# Redesigning an antibody Fv against a Helicobacter FeoA-like protein

The target was the ferrous iron transporter FeoA-like domain-containing protein from Helicobacter.

Target sequence, possibly one domain of the protein (residues unprefixed): MTLYEGIEGQTYKIIQIKTPDETLAHRLLSLGLTKDSQIFLERFSSNKATLAIQINHSKLALRDSEAQIIIVEPL

Starting Fv (H: for heavy, L: for light, each numbered sequentially): VH: QVQLQQSGAEVKKPGESLKISCEASGYNATLDLIGWVRQMPGKGLEWMGIISLPQLVARYSPPFQGQVTITADRSITTAYLEWSSLKASDTAMYYCARNDARYPYGGFGPWGQGTLVTVSS VL: DIQMTQSPDSLAVSLGERATINCESSQTIPESPYWPSNLAWYQQKPGQPPKLLISWASNRASGVPDRFSGSGSGTSFTLTISSLQAEDVAVYYCQQDYLMRITFGQGTRLEIK

Structure prediction before any mutation:
Amino acid sequence: MTLYEGIEGQTYKIIQIKTPDETLAHRLLSLGLTKDSQIFLERFSSNKATLAIQINHSKLALRDSEAQIIIVEPL
Amino acid sequence: QVQLQQSGAEVKKPGESLKISCEASGYNATLDLIGWVRQMPGKGLEWMGIISLPQLVARYSPPFQGQVTITADRSITTAYLEWSSLKASDTAMYYCARNDARYPYGGFGPWGQGTLVTVSS
Amino acid sequence: DIQMTQSPDSLAVSLGERATINCESSQTIPESPYWPSNLAWYQQKPGQPPKLLISWASNRASGVPDRFSGSGSGTSFTLTISSLQAEDVAVYYCQQDYLMRITFGQGTRLEIK
Repeated sequence: MTLYEGIEGQTYKIIQIKTPDETLAHRLLSLGLTKDSQIFLERFSSNKATLAIQINHSKLALRDSEAQIIIVEPL
Repeated sequence: QVQLQQSGAEVKKPGESLKISCEASGYNATLDLIGWVRQMPGKGLEWMGIISLPQLVARYSPPFQGQVTITADRSITTAYLEWSSLKASDTAMYYCARNDARYPYGGFGPWGQGTLVTVSS
Repeated sequence: DIQMTQSPDSLAVSLGERATINCESSQTIPESPYWPSNLAWYQQKPGQPPKLLISWASNRASGVPDRFSGSGSGTSFTLTISSLQAEDVAVYYCQQDYLMRITFGQGTRLEIK
């Protein structure tokens, strides 16, 4: 499943980042979004254009297009 | 289930432009990665490039960088392969292939039926 | 880019016998922290588009018969058809993927002997 299909308040394990954009992939990696990392989906914005996540004790905002290329599975 | 429908065969002359299409239909096609593959007559498969429908970002195999343009229209879940000026050496079968973005990458399937492009003077 | 070389270029095997197709990469396919390296196998029957058979070197795709198996690691990979059927007449391609830098092997044509 993609992270965008996730449920608020659930924790997921990152399986893969599926993007042909190497610059974006490198940026996500530098923020701690790596294979096997745990990601907590805190909240979607009201229009689902953005979402708040927690990874490695840090809070981040992701765009919907970013959440749609992060492949996850439930813990 | 997602199906890929490609545009029909083309007969063109050198120097003409061409844009062929690959329409993904079915559930959740808007999340797809769409790849393009060339198969010259009697030859093997050659990877041309890929586009992410979520991002509308393309990446090209080096031999095809600057030779073709890969675009998409996410509203109709369609990817395009475009030449600004065809050459006789562009005569080939062109396939599109899908990877479902909801699953870990493991290769491409399904594939479109192919678009035969013939470039001759 | 990583080059993929298949052997043999063509192969003739009797019905019910084992067919073996090899794929060699020019280097070990590197691991990525965000994109797992993949080795896939495809079947292309005459006049048809390719069909995915194997992903991750050894995982059969949905609907692929048990007679198809993949193995290998490092630079050397094998597709095996344990008991050849008439419908298995096709060209077989290996494909590597490293960071969406994708290359195919040149293909192996399989025929009934």

All structures and binding effects here are model predictions, so experiments might tell a different story.

Step 1. Basically, L:P36L with L:M100K pushed predicted binding sharply downward. L:P36 in CDR-L1 had rested against the target's Q16, and L:M100 in CDR-L3 against T19 and P20. The variant could not be placed reliably on the target. A charged lysine may have suited the nonpolar P20 ring poorly, though losing a loop-stiffening proline could also have mattered. The starting Fv remained the working design.

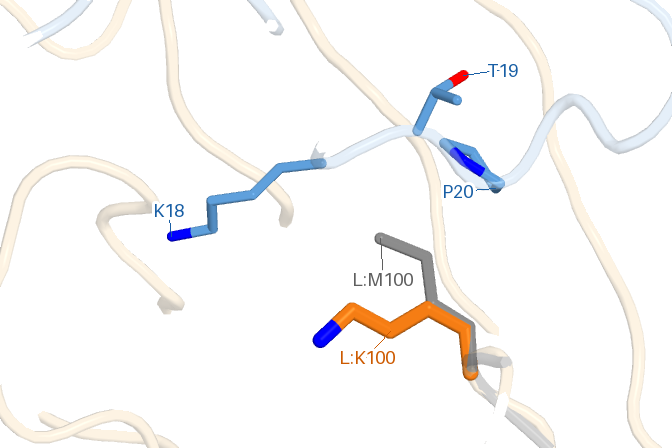
L:M100K near target K18, T19 and P20, overlaid on the earlier pose, with the old side chain gray, the new one orange and target residues blue. Throughout, dashed lines are the polar contacts of just the one model drawn; the description keeps to bonds found in a majority of the models.

Step 2. It would seem that H:L31V with L:Y34R left predicted affinity lower. The shorter valine in CDR-H1 gave up leucine's contact with Q68. L:Y34 had made a backbone-to-backbone hydrogen bond with I17 and leaned on A25, whereas arginine formed a salt bridge with E73. L:W35 moved from K18 to I15, and both H:Y105 and L:P36 lost Q16. One new charge pair apparently could not repay those losses, and the changes were dropped.

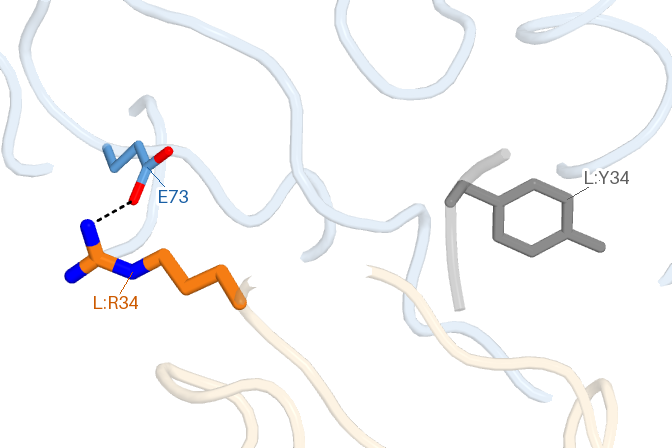
L:Y34R and target E73, with the old binder overlaid on the new pose.

Step 3. Here's the takeaway for H:N99R with H:D100K: modelled binding deteriorated badly. Both CDR-H3 residues had hydrogen-bonded to the target's K18, H:D100 through a backbone bond. No dependable pose emerged for the variant. Removing an acid and setting two positive side chains beside a lysine probably caused repulsion, and neither change was kept.

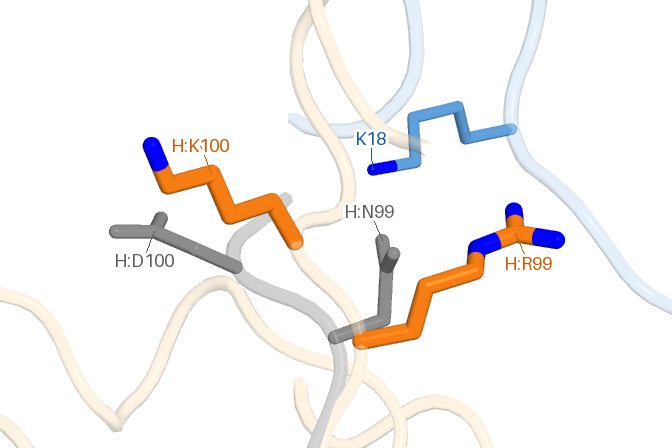
H:N99R and H:D100K beside target K18, overlaid on the earlier pose.

Step 4. Basically, H:Y105R with L:Y34I pushed predicted binding nowhere. H:Y105 in CDR-H3 had made a backbone hydrogen bond to Q16, while arginine only grazed Q16 and K18. L:I34 preserved the backbone bond to I17 and the A25 contact, and also packed against I17. Its neighbor L:P33 picked up the target's T34. A gain on one chain may have offset a loss on the other. The working design stayed as it was.

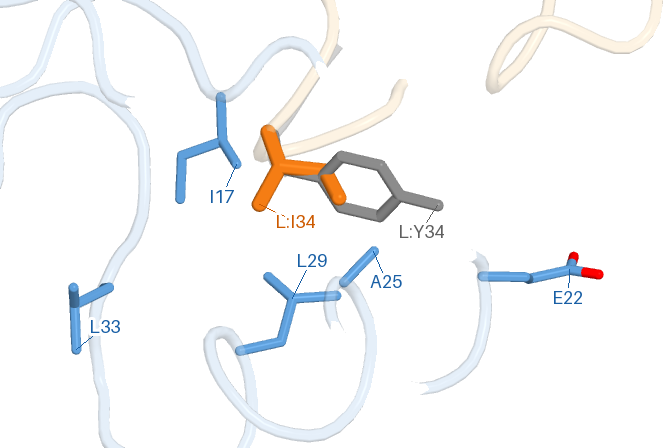
L:Y34I among target I17, E22, A25, L29 and L33.

Step 5. It would seem that H:V57G with H:R59P left computed affinity far lower. In CDR-H2, H:V57 had sat against D21, while H:R59 lay along P20 and E22 and formed a salt bridge with E22. The variant's position was too uncertain to read contacts from. Glycine has no side chain to pack, and proline has no charge and can distort a backbone, so either could have done the damage. Both were discarded.

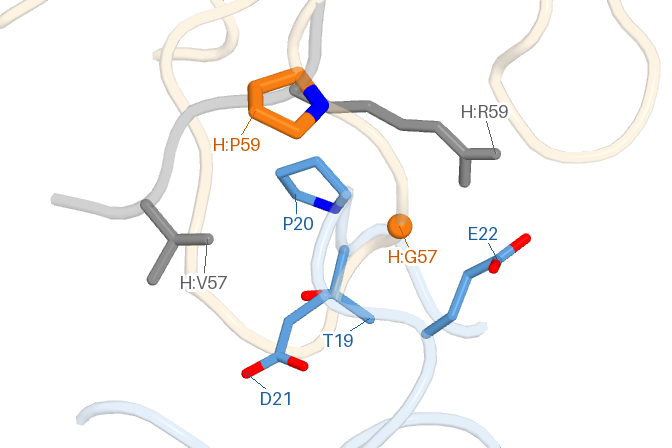
H:V57G and H:R59P near target T19, P20, D21 and E22, overlaid on the earlier pose.

Step 6. Here's the takeaway for H:P54T: predicted binding held steady. This CDR-H2 proline had packed against Q68 and I69 on a target helix, and threonine merely brushed Q68. Since the change came alone, the proline's packing seemed to contribute little. With nothing gained, the working design kept H:P54.

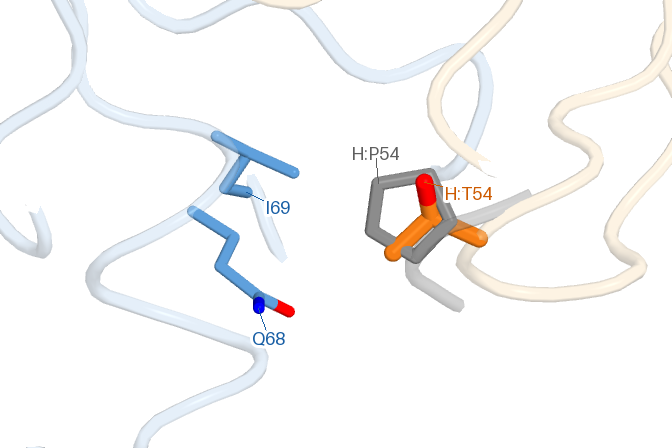
H:P54T beside target Q68 and I69.

Step 7. Basically, H:Q55M with H:Y103F pushed modelled binding downward. H:Q55 in CDR-H2 had hydrogen-bonded to T19 and touched I69, and H:Y103 in CDR-H3 had a backbone hydrogen bond to K18. The variant had no trustworthy pose. Methionine lacks glutamine's amide, while phenylalanine should still allow a backbone bond, so the T19 link was the likelier casualty, though this was not tested separately. The pair was set aside.

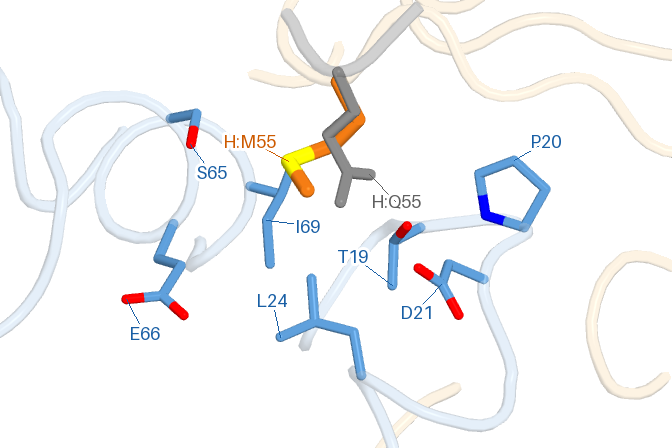
H:Q55M with target residues including T19, P20, D21 and I69.

Step 8. It would seem that H:R59I with L:Y34F left predicted affinity much lower. The original residues had supplied a salt bridge to E22 and the contacts with I17 and A25, respectively, and the variant's binding position was unresolved. Phenylalanine removed only a hydroxyl, whereas isoleucine removed a charge facing an acid. That pointed toward H:59, as in step 5, without isolating it. Neither change was carried forward.

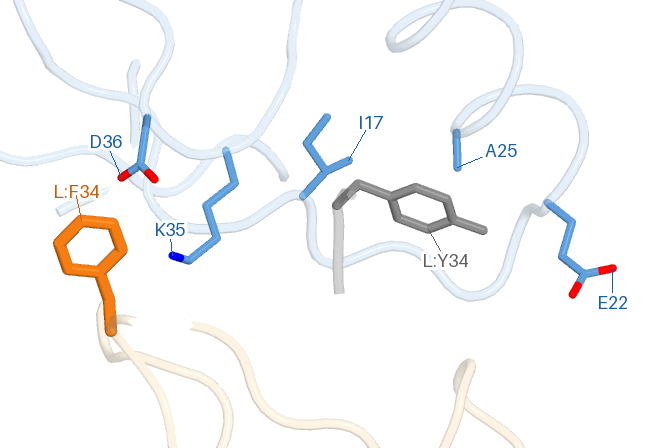
L:Y34F near target I17, E22, A25 and K35, overlaid on the earlier pose.

Step 9. Here's the takeaway for H:S52E with L:M100T: computed binding deteriorated severely. H:S52 in CDR-H2 and L:M100 had both packed against P20, and the variant found no reliable placement. Glutamate may have crowded P20 while bringing negative charge near the target's D21 and E22. Threonine, like the lysine in step 1, may also have been a poor stand-in for methionine's long nonpolar chain. Both changes were rejected.

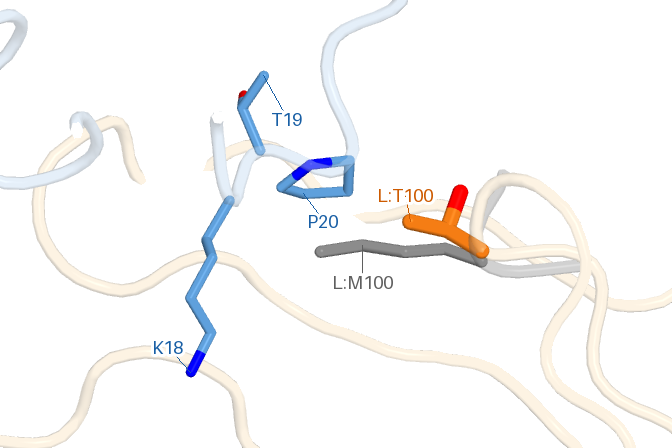
L:M100T near target K18, T19 and P20, overlaid on the earlier pose.

Step 10. Basically, L:P36S with L:R101N left predicted binding about level. Serine only skimmed Q16 and K35, where proline had packed against Q16. In CDR-L3, asparagine lost arginine's salt bridge to E22 and made no lasting contact. That bridge looked dispensable, perhaps because H:R59 also paired with E22, and proline was evidently not essential at L:36. The working design was unchanged.

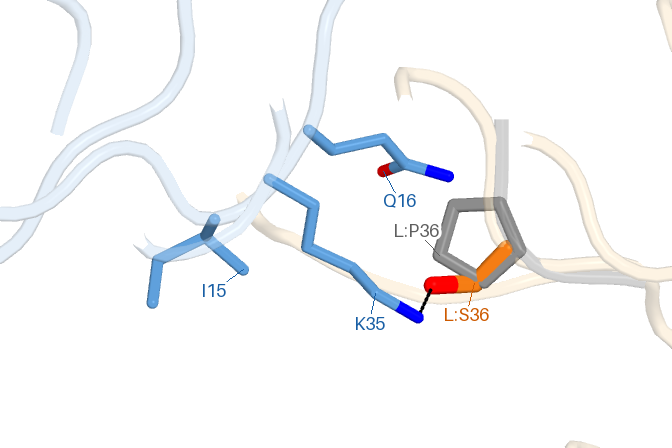
L:P36S near target I15, Q16 and K35.

Step 11. It would seem that H:Y105P with L:W35F left modelled affinity far lower. H:Y105 had made its backbone bond to Q16, and L:W35 in CDR-L1 had lain against K18. No convincing pose was found. Step 4 had tolerated losing the Q16 bond, so that loss alone was an unlikely cause. Proline may have bent CDR-H3, or phenylalanine may have served K18 less well. The pair was dropped.

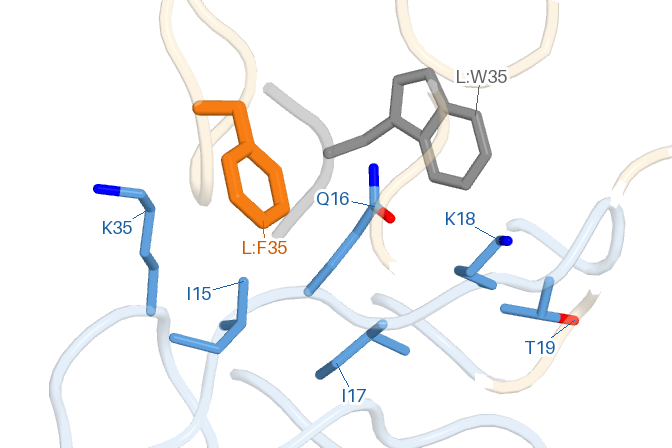
L:W35F near target Q16, I17 and K18, overlaid on the earlier pose.

Step 12. Here's the takeaway for H:A101L with L:Y34I: predicted binding improved. H:A101 in CDR-H3 had hardly reached T2, K18, Q68 and I71, whereas leucine packed against K18 and I69. L:I34 kept the I17 backbone bond and packed against I17, A25 and L29. Meanwhile, H:L33 lost K18 and H:P54 lost I69. Both new side chains plausibly fitted nonpolar surface better, but L:Y34I had a different partner in step 4, so the credit could not be divided. Both entered the working design.

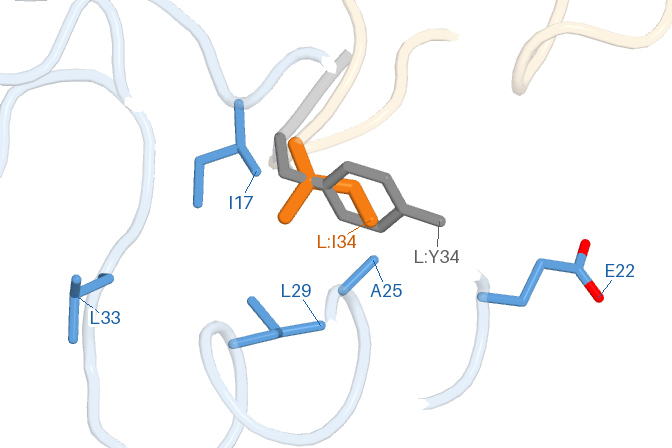
L:Y34I against target I17, A25 and L29, with E22 and L33 also drawn.

Step 13. Basically, H:P104I pushed computed binding steeply downward. At this CDR-H3 position, proline and isoleucine both packed against the target's I15, so the contacts did not explain the drop. The proline ring may have held the loop in a useful shape, and it stayed in the working design.

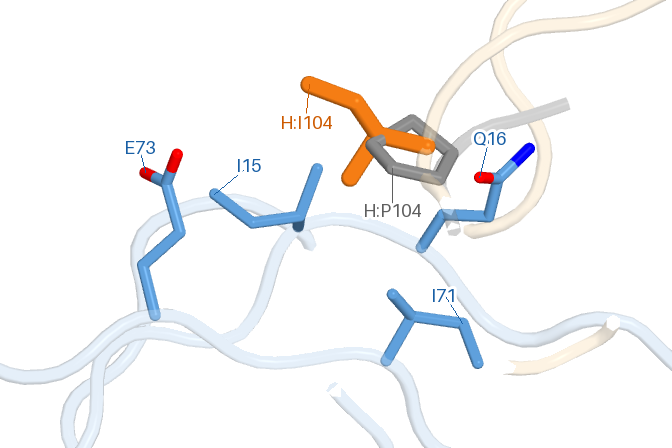
H:P104I near target I15, Q16, I71 and E73.

Step 14. It would seem that H:L31M with H:R59Y left predicted affinity greatly reduced. H:L31 had packed against Q68, and H:R59 against P20 and E22, but the variant could not be positioned with any certainty. Like proline and isoleucine before it, tyrosine could not form the E22 salt bridge. That was a plausible shared cause, although methionine might have contributed here. Neither change was retained.

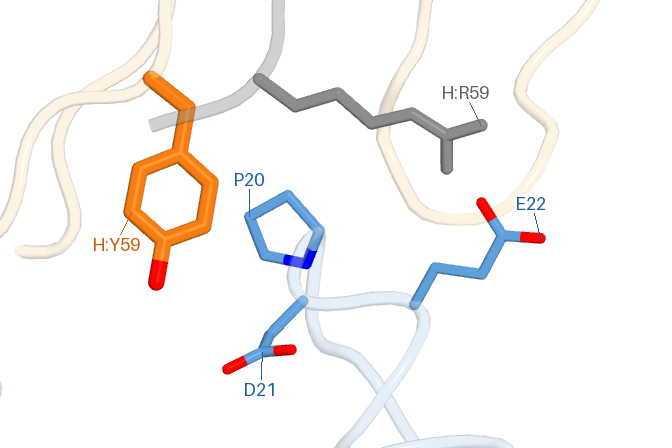
H:R59Y near target P20, D21 and E22.

Step 15. Here's the takeaway for H:R59K with H:Y103R: modelled binding improved. Lysine kept the P20 contact and the E22 salt bridge, though it packed less against E22. H:R103 maintained tyrosine's backbone bond to K18, while L:P33 lost a backbone bond that it had by then formed with K35. These contacts did not account for the gain, but they supported the idea that H:59 needed a positive charge rather than arginine specifically. Both changes joined the working design.

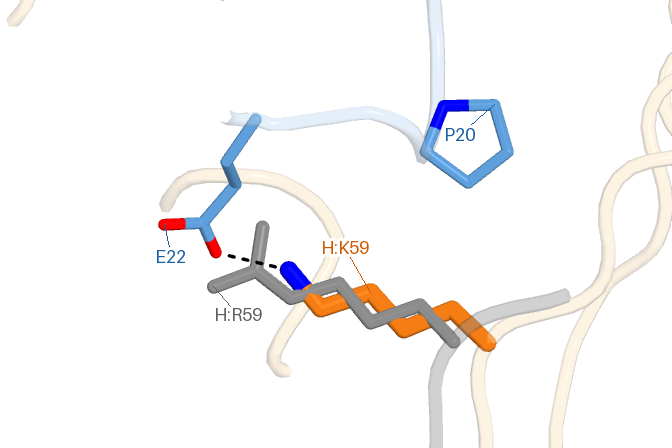
H:R59K beside target P20 and E22.

Step 16. Basically, H:I50Y pushed predicted binding a long way downward. H:I50 in CDR-H2 had only lightly touched P20, yet the tyrosine variant had no credible pose. A bulky ring probably did not fit where several binder residues already surrounded P20. Isoleucine was kept.

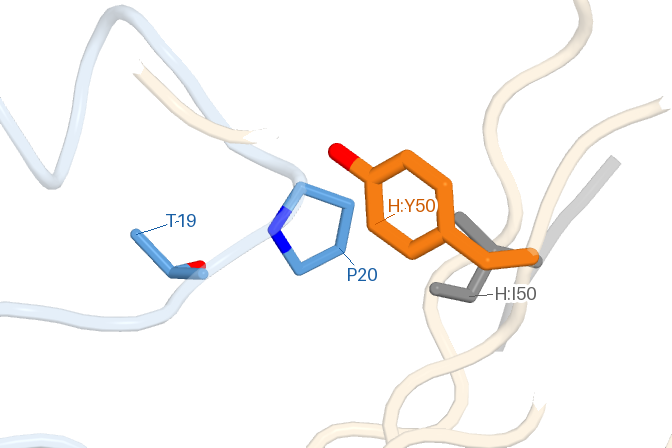
H:I50Y near target T19 and P20, overlaid on the earlier pose.

Step 17. It would seem that L:W35R left predicted affinity higher. Tryptophan had packed against K18. Arginine did too, and it also packed against Q16 and hydrogen-bonded to it. A backbone bond to Q16 passed from H:Y105 to H:P104, and L:P33 regained its backbone bond with K35. A long side chain with a hydrogen-bonding tip apparently suited this spot better than the aromatic rings tried there. The change was adopted.

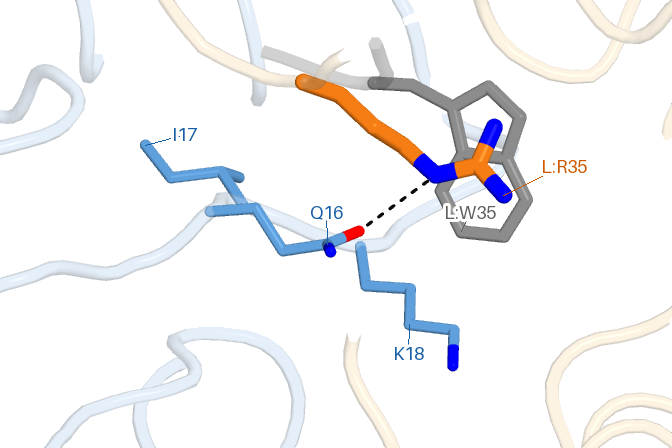
L:W35R beside target Q16, I17 and K18.

The best design overall combined H:R59K, H:A101L, H:Y103R, L:Y34I and L:W35R. Its predicted binding was far better than the starting Fv's, and its interface was modelled with confidence.

Final sequence: VH: QVQLQQSGAEVKKPGESLKISCEASGYNATLDLIGWVRQMPGKGLEWMGIISLPQLVAKYSPPFQGQVTITADRSITTAYLEWSSLKASDTAMYYCARNDLRRPYGGFGPWGQGTLVTVSS VL: DIQMTQSPDSLAVSLGERATINCESSQTIPESPIRPSNLAWYQQKPGQPPKLLISWASNRASGVPDRFSGSGSGTSFTLTISSLQAEDVAVYYCQQDYLMRITFGQGTRLEIK

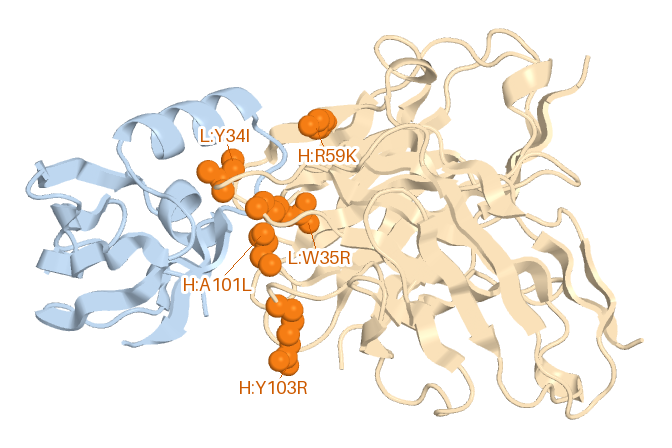
The final complex, with the target pale blue, the binder pale orange and side chains that differ from the start as orange spheres.

So what did this target want? The predictions favored a close grip on its stretch from I15 to E22. K18 was the hub, hydrogen-bonded by H:N99, H:D100 and H:R103 and flanked by H:L101 and L:R35. Arginine at L:35, which also reached Q16, was the only gain traced to a single change. The favored designs placed branched nonpolar side chains at L:34, against I17, A25 and L29, and at H:101, against I69. They also kept a positive residue at H:59 for E22, a polar H:Q55 for T19, and H:S52 and L:M100 around P20, though the evidence for these came from paired changes.

The clearest predicted penalties came from replacing the proline at H:104 and adding a bulky ring at H:50. The predictions also disfavored positive charges at H:99 and H:100 together, and every variant with an uncharged H:59. H:54, L:36 and L:101 looked more forgiving, since some changes there shed contacts at little predicted cost.